The target is a bacterial N-acetyltransferase, or possibly one domain of it. The site of interest runs across its beta strands and takes in nearby loops and part of a helix.

Target sequence: MAENYELIDNKERHQYEFHVEKYTPRIEYIKSINGEIFLTHTEVPAGLGGRGIGSQLVEKTLQDIERQQLRLVPLCPFIAGYIHKHPEWRRIVLRGVHV

The starting binder is an antibody Fv: VH: EVQLVESGGGLVQPDGSLRLSCAVSGYTINVLNSINWIRQTPGKGLEWVASVLFGSGLAYNPSVKGRITISRDGSKNTFYLQMNSLRAEDTAVYYCAKTDYGGGRWGMDVWGQGTLVTVSS VL: DIQLTQSPSSLSASVGDRVTITCRASKSVTGIGNKDLNWYQQKPGRAPKLLIYAASNLESGVPSRFSGSGSGTHFTLTISSLQPEDFATYYCQQGRPPYLTFGQGTKVEIK

In silico complex, binder last:
């Protein structure tokens, strides 16, 4: 059963993150003034592999983006891959961006 | 064919100002692109200065923040680098270069020829 | 902020030699599914030219004697058989937005 981690929006560092033991898995972003959010990099430390932390981080990040009514541009291949497997999330992807 | 052409370089006095232009032709910059200003000096090699990210976002090297402003000419494909309070260390060849984030290519695939900025008394 | 250090700073080699240049990053530039490290060639009086993107992908029109490899903090550019036209300075660059960082460059001279 996967542990449930609290999503932290670190606005100073421009990233969504979890605090897991000594590790800080994260998704880095850039927001535009036009209501777009670009997810540019995903880092899950190797010590956390196999625990579903990456997928949980993505899911909670996408939920927060939806609550903010932002339009998503998933530049990171990991996030693009997640959306391919969970195509319901295409509803928040910026029109004209293919995932 | 995509081309980037820098202009506006020249000789300027210390504490002066200069505006560089990067004209993009053969392509319309979109949300998957960035236009980057890179400068080059013999002592520092290549140094990133500022970018228009994803068609409209702005990013700056912390070393030039507050003195340099990057902007875009409305709906046109011309980008500007406004440089204020210029110092000797700003002497460099200034390039503009395009990144296309589509398809996983995060390198700068098209560069201009460069424009020389010389700051001297 | 990610600092890139290239090694060596310069080298001199003969036509036909195998040349290897390394780039070390102060922090990992490898994420899940990407490697945000690029290589450029710059000849005197010219703008840099992209050679390798995403650590190992050869840019269109670049000769196959160029190759890149690496992950995490350690990357290499290899020229398998040095040619006279390969006299240039080579730069690594981490391309993850919003910040772009270049290595200090490696000058390659042909004997």
């Amino acid at each position: 059963m996967a542990e449930n981690y609290e999503l932290i929006d670190n606005k100073e560092r421009h990233q969504y993150e979890f605090h897991v033991e000594k590790y800080t898995p994260r998704i880095e972003y850039i927001k535009s003034i036009n209501g777009e959010i670009f997810l540019t990099h995903t880092e899950v430390p190797a010590g956390l592999g196999g625990r579903g932390i990456g997928s949980q981080l993505v899911e909670k990040t996408l939920q927060d983006i939806e609550r903010q009514q932002l339009r998503l541009v998933p530049l990171c291949p990991f996030i693009a891959g997640y959306i391919h497997k969970h195509p319901e999330w295409r509803r928040i992807v910026l029109r004209g961006v293919h995932v | 064919e995509v081309q980037l052409v820098e202009s506006g370089g020249g000789l300027v006095q210390p504490d002066g100002s200069l505006r560089l232009s990067c004209a993009v032709s053969g392509y319309t910059i979109n949300v998957l692109n960035s236009i980057n200003w890179i400068r080059q000096t013999p002592g520092k090699g290549l140094e990133w200065v500022a970018s228009v990210l994803f068609g409209s976002g702005l990013a700056y090297n912390p070393s030039v923040k507050g003195r340099i402003t990057i902007s875009r000419d409305g709906s046109k494909n011309t980008f500007y680098l406004q440089m204020n309070s210029l110092r000797a260390e700003d002497t460099a060849v200034y390039y503009c270069a395009k990144t296309d984030y589509g398809g996983g290519r995060w390198g700068m695939d098209v560069w201009g020829q460069g424009t020389l900025v010389t700051v001297s008394s | 902020d990610i600092q890139l250090t290239q090694s060596p700073s310069s080298l001199s080699a003969s036509v036909g030699d195998r040349v290897t240049i390394t780039c070390r990053a102060s922090k990992s530039v490898t994420g899940i599914g990407n490697k945000d490290l690029n290589w450029y060639q710059q000849k005197p009086g010219r703008a840099p030219k992209l050679l390798i993107y995403a650590a190992s992908n050869l840019e269109s029109g670049v000769p196959s004697r160029f190759s890149g490899s690496g992950s995490g903090t350690h990357f290499t550019l290899t020229i398998s058989s040095l040619q006279p036209e390969d006299f240039a300075t080579y730069y690594c660059q981490q391309g993850r937005p919003p910040y772009l960082t270049f290595g200090q460059g490696t000058k390659v001279e042909i004997k």

Binder residues carry H: or L: for the heavy or light chain and are numbered sequentially along each; target residues have no prefix. Every structure and binding outcome here is a prediction, with no experiment behind it. Each mutant is made from the parent, the best design so far. The first parent has no reliable pose on the target.

Problem: Would H:Leu32Val/H:Phe54Leu/H:Ser56Leu/L:Asn34Phe be predicted to bind less well than the parent?

Solution: Yes, less well. The swaps put new hydrophobic side chains into CDR-H1, CDR-H2 and CDR-L1. Neither design docks convincingly, so contacts cannot explain the drop. The parent stays.

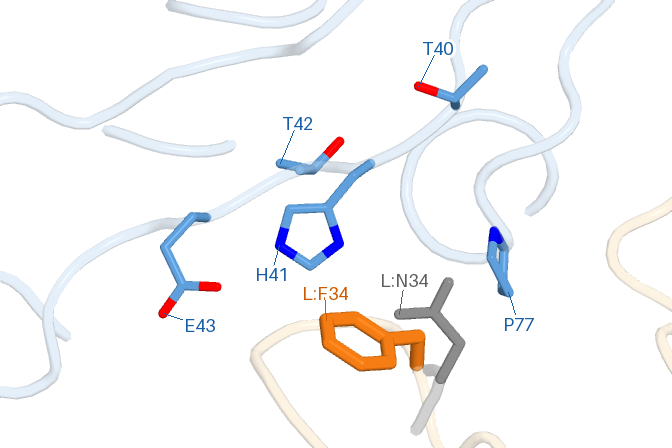
L:Asn34Phe with target Thr40, His41 and Pro77; close-ups show the old side chain gray, the new one orange and target residues blue. Throughout, dashed lines are the polar contacts of just the one model drawn; some don't hold up in repeat predictions, and the text doesn't count them.

Problem: Does H:Gly55Leu/H:Trp106Phe make a weaker predicted binder?

Solution: Yes, weaker. CDR-H2 loses a flexible glycine and CDR-H3 gets a smaller aromatic ring. With both poses uncertain, the cause is unclear, and neither swap is kept.

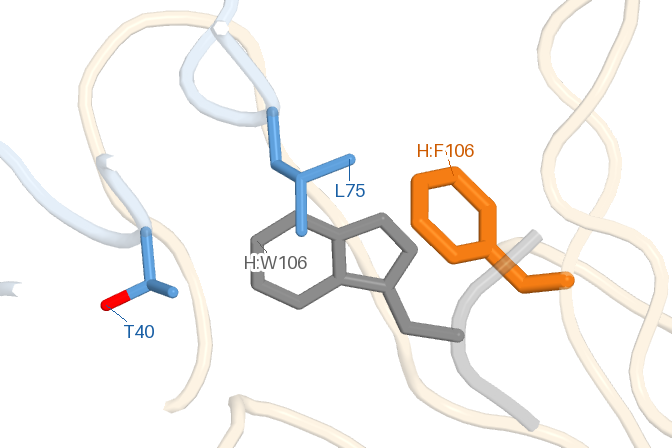
H:Trp106Phe with target Thr40 and Leu75.

Problem: Does H:Asn33Asp/H:Ser56Thr/L:Ile32Leu/L:Asn34Tyr hurt or help modelled binding?

Solution: It hurts. CDR-H1 gains a negative charge and CDR-L1 a bulky ring, alongside two conservative swaps. There is still no dependable interface to interpret, and the starting design remains the parent.

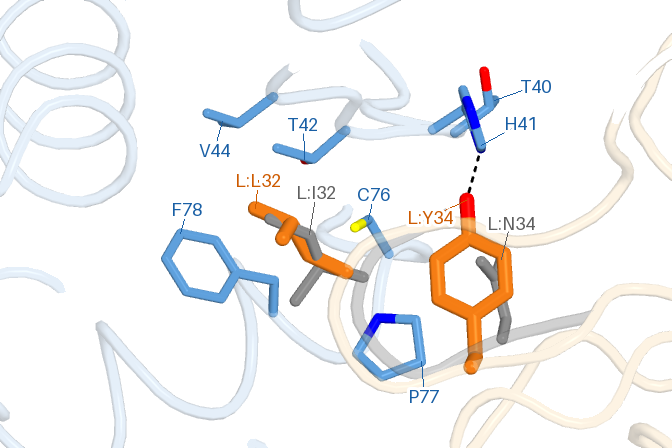
L:Ile32Leu/L:Asn34Tyr with target Thr42, Val44, Pro77 and Phe78.

Problem: Would L:Pro98Met be expected to bind less well than the parent?

Solution: No, it is predicted to bind better, and it becomes the parent. A credible pose appears, with the CDR-L3 methionine resting against target Ile30. These greasy side chains suit each other, although replacing a rigid proline might also change how the loop settles.

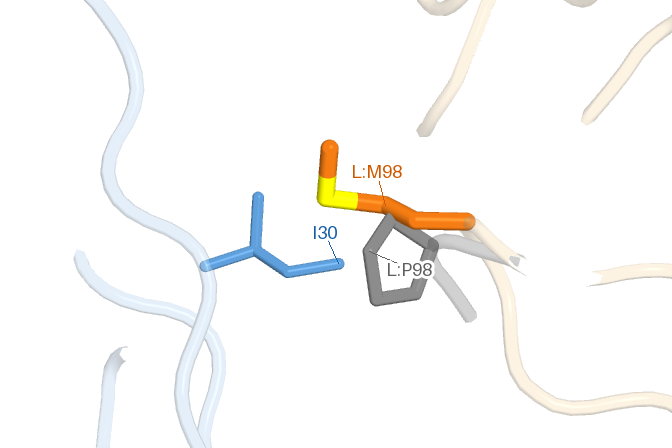
L:Pro98Met with target Ile30.

Problem: Does H:Trp106Phe/L:Thr30Asn/L:Asn34Asp/L:Asp36Leu weaken computed binding?

Solution: Yes, greatly, so the parent stands. In it, H:Trp106 lies against Thr40, His41 and Leu75. From CDR-L1, L:Thr30 grazes Glu43, L:Asn34 meets His41 and Pro77, and L:Asp36 hydrogen bonds to His41. The mutant cannot be placed reliably. Leucine's side chain cannot make that hydrogen bond, which is one plausible cause among the four swaps.

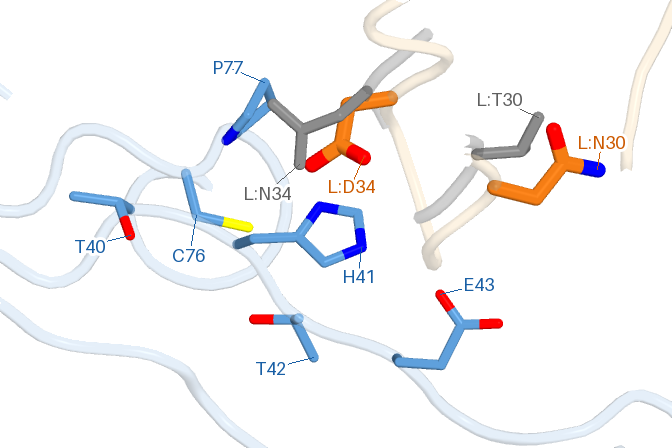
L:Asn34Asp/L:Thr30Asn with target His41, Glu43 and Pro77.

Problem: Does L:Ser28Met/L:Met98Ser hurt or help predicted binding?

Solution: It helps, and both swaps carry forward. L:28, in CDR-L1, has no consistent target contact before or after, while L:Ser98 only brushes Ile30, where methionine packed. The contacts do not explain the gain, but they suggest that the methionine's packing is dispensable.

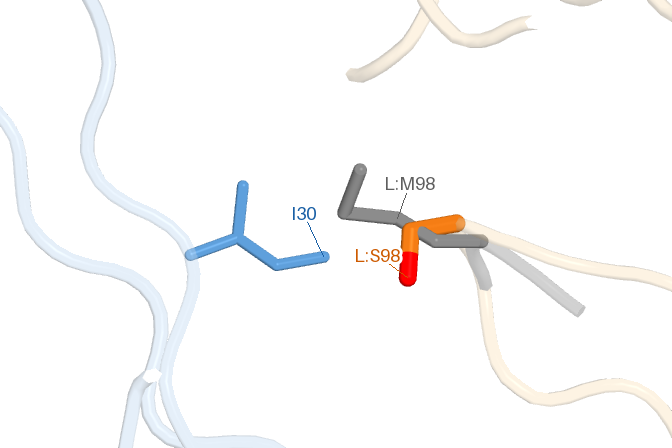
L:Met98Ser with target Ile30.

Problem: Would H:Gly57Tyr/H:Ala59Ser/L:Asp36Tyr/L:Ser98Pro be predicted to bind less well than the parent?

Solution: No, better, and it is the new parent. L:Tyr36 keeps the hydrogen bond that aspartate made to His41, packs against that histidine and adds a hydrogen bond to the Thr40 backbone. In CDR-H2, H:Tyr57 reaches Ile30, where glycine had no lasting contact. H:59 stays out of the interface, and the restored L:Pro98 skims Ile30 as serine did.

Elsewhere, H:Phe54 gains packing with Thr40 and L:Ile32 with Thr42. L:Asn34 trades His41 packing for a hydrogen bond to the Leu75 backbone, and H:Tyr101 leaves Leu75. The tyrosines' longer reach plausibly helps, but no swap is tested alone.

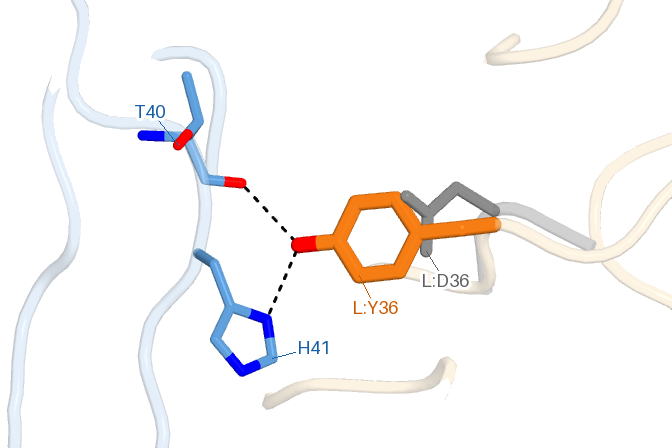
L:Asp36Tyr with target Thr40 and His41.

Problem: Does H:Phe54Ile/H:Ser56Thr/H:Tyr57Val/L:Thr30Leu make a weaker predicted binder?

Solution: Yes, far weaker, and it is dropped. The parent's H:Phe54 nestles among Ile30, Phe38, Thr40 and Leu75, with H:Tyr57 also on Ile30. H:Ser56 only grazes Ser32 and Asn34 of the target, as L:Thr30 does His41. The mutant's pose is uncertain. Smaller branched side chains may cover this largely hydrophobic patch less well than rings.

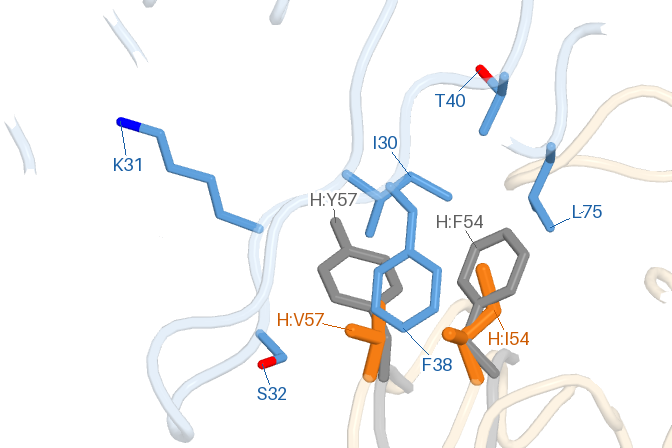
H:Phe54Ile/H:Tyr57Val with target Ile30, Phe38, Thr40 and Leu75.

Problem: Does L:Tyr36Leu hurt or help modelled binding?

Solution: It hurts badly, so tyrosine stays. This swap alone leaves the binder without a trustworthy pose. Leucine has neither the flat ring to lay against His41 nor a polar group for the hydrogen bonds to His41 and the Thr40 backbone. Since aspartate also supports a pose in earlier parents, hydrogen bonding probably matters here.

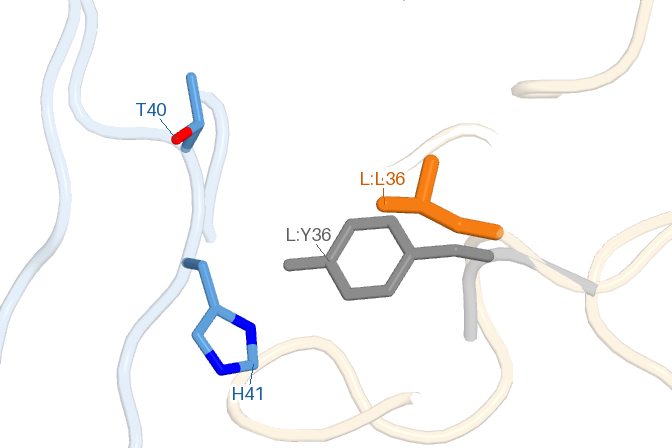
L:Tyr36Leu, overlaid on the parent's pose, with target Thr40 and His41.

Problem: Would H:Val31Lys/H:Phe54Asp/L:Gly33Ile/L:Arg96Ser be expected to bind less well than the parent?

Solution: Yes, much less well, and the parent is kept. The mutant adopts a different pose. In CDR-H1, H:Val31 packs against Phe38 and Leu94, whereas lysine meets Val99. H:Asp54 retains only Leu75 from the phenylalanine's patch, and L:33 loses its light touch on Pro77. In CDR-L3, L:Arg96 forms a salt bridge with Glu28 and leans on His41, while serine merely brushes Ile30. Putting charges on a greasy surface and removing a salt bridge could both contribute.

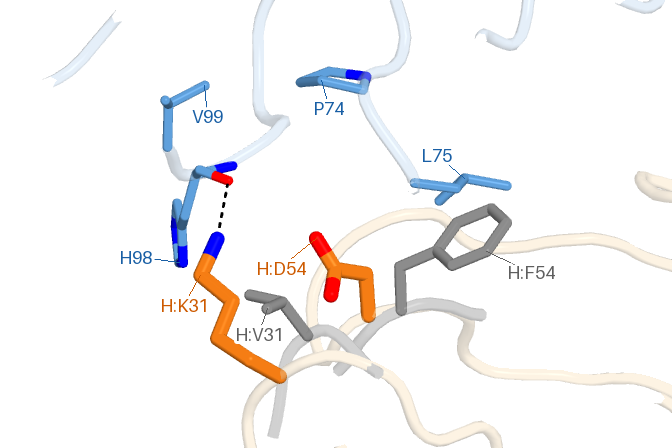
H:Phe54Asp/H:Val31Lys, with the parent overlaid on the mutant's pose, alongside target Leu75 and Val99.

Problem: Does H:Ser56Arg/L:Gly33Leu/L:Arg96Lys/L:Pro97Val weaken computed binding?

Solution: Yes, sharply, and nothing carries forward. In the parent, H:Ser56 and L:Gly33 make only glancing contacts, L:Pro97 sits against Thr40, and L:Arg96 pairs with Glu28 despite the nearby positive Arg26. No clear pose survives. Keeping a positive charge at L:96 is not enough in this combination, perhaps because replacing glycine and proline reshapes the loops.

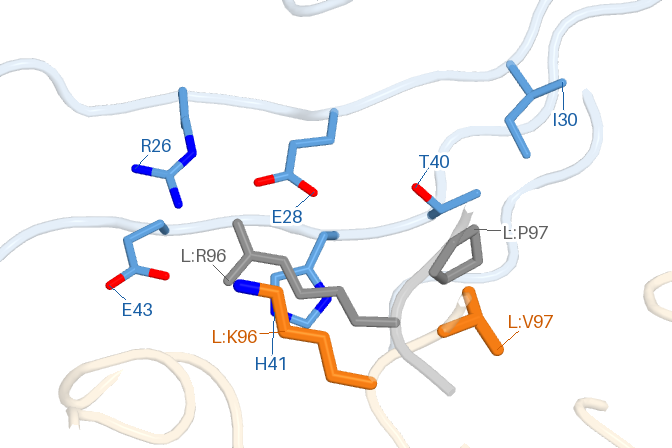
L:Arg96Lys/L:Pro97Val with target Arg26, Glu28, Thr40 and His41.

Problem: Does H:Val31Thr/H:Phe54Asp/L:Gly31Asp/L:Arg96Gly hurt or help predicted binding?

Solution: It hurts greatly, and the parent stays. Polar side chains replace both residues that pack against Phe38, and glycine cannot pair with Glu28. Another charge arrives where L:Gly31 skims His41 and Thr42. Any of these could matter, but the mutant docks too uncertainly to tell.

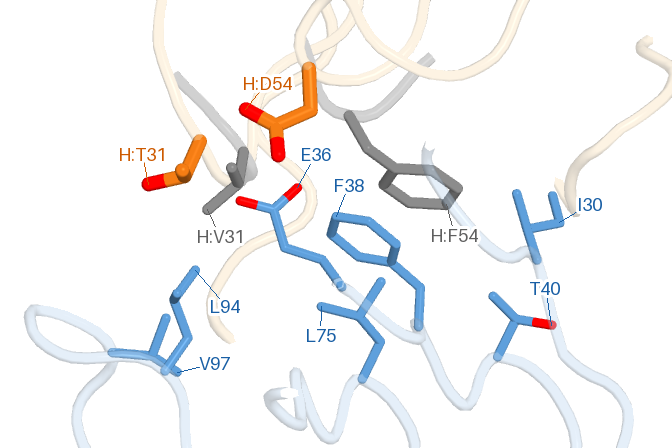
H:Phe54Asp/H:Val31Thr, overlaid on the parent's pose, with target Ile30, Phe38, Leu75 and Leu94.

Problem: Would L:Gly31Glu/L:Gly33Ala/L:Tyr36Val/L:Arg96Lys be predicted to bind less well than the parent?

Solution: Yes, far less well, and it is set aside with no reliable pose. Valine, like leucine, cannot reproduce the hydrogen bonds from L:Tyr36 to Thr40 and His41, making it a likely suspect. Enlarging two glycines at the target's surface and changing the partner of Glu28 may add to the cost.

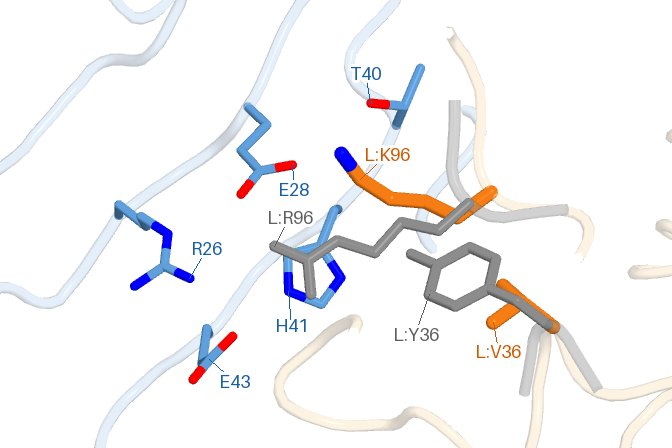
L:Arg96Lys/L:Tyr36Val, overlaid on the parent's pose, with target Glu28, Thr40 and His41.

Problem: Does H:Leu53Phe/L:Ile32Leu make a weaker predicted binder?

Solution: No, a stronger one, which becomes the parent. Like isoleucine, L:Leu32 makes a backbone-to-backbone hydrogen bond with Thr42 and packs against Thr42, Val44 and Phe78. In CDR-H2, H:53 loses its faint contact with Ile30, and elsewhere L:Pro97 no longer packs against Thr40. Leucine may fit its patch better, but the contacts do not explain the gain.

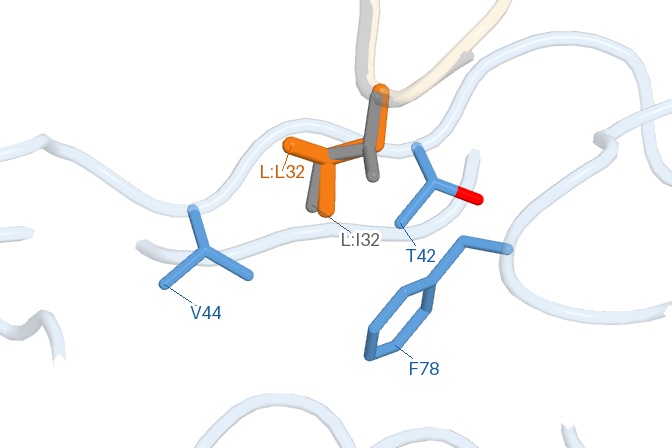
L:Ile32Leu with target Thr42, Val44 and Phe78.

Problem: Does H:Trp106Thr/L:Asn34Gln/L:Tyr36Thr/L:Arg96Lys hurt or help modelled binding?

Solution: It hurts severely, and the parent is retained. There, H:Trp106 covers Thr40 and Leu75, L:Asn34 hydrogen bonds to their backbones, L:Tyr36 engages Thr40 and His41, and L:Arg96 pairs with Glu28. The mutant has no convincing pose. Its light-chain replacements remain polar or charged, but may have the wrong reach, and threonine offers much less packing surface than tryptophan.

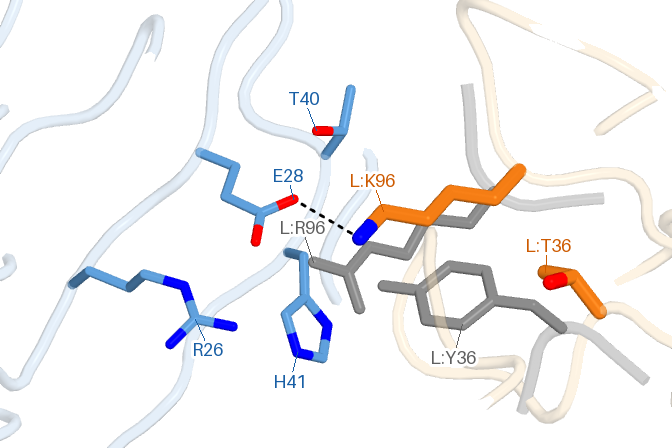
L:Arg96Lys/L:Tyr36Thr with target Arg26, Glu28, Thr40 and His41.

The best design overall differs from the start by H:Leu53Phe/H:Gly57Tyr/H:Ala59Ser/L:Ser28Met/L:Ile32Leu/L:Asp36Tyr. It is predicted to bind far better, with a confidently modelled interface.

Final sequence: VH: EVQLVESGGGLVQPDGSLRLSCAVSGYTINVLNSINWIRQTPGKGLEWVASVFFGSYLSYNPSVKGRITISRDGSKNTFYLQMNSLRAEDTAVYYCAKTDYGGGRWGMDVWGQGTLVTVSS VL: DIQLTQSPSSLSASVGDRVTITCRASKMVTGLGNKYLNWYQQKPGRAPKLLIYAASNLESGVPSRFSGSGSGTHFTLTISSLQPEDFATYYCQQGRPPYLTFGQGTKVEIK

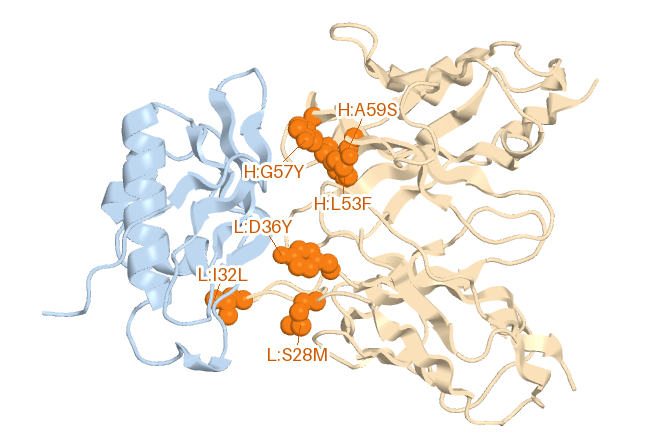
The final complex, with the target pale blue, the binder pale orange and side chains that differ from the start as orange spheres.

What does this target want? The predictions favor polar partners around Thr40 and His41. The clearest case is L:Tyr36, which combines ring packing with hydrogen bonds. Nearby, the short amide of L:Asn34 suits the Thr40 and Leu75 backbones, and L:Arg96 supplies a long, positive partner for Glu28.

Around these, the predictions favor hydrophobic cover: aromatic H:Phe54 amid Ile30, Phe38 and Leu75, H:Tyr57 on Ile30, and H:Trp106 over Thr40 and Leu75. Aliphatic side chains complete the interface, with H:Val31 against Phe38 and Leu94 and L:Leu32 against Val44 and Phe78.

They argue most directly against an aliphatic side chain at L:36. Shrinking the aromatic rings, putting charges on the Phe38 patch and replacing L:Asn34 or L:Arg96 also look best avoided, though that evidence comes from mutants with several swaps at once.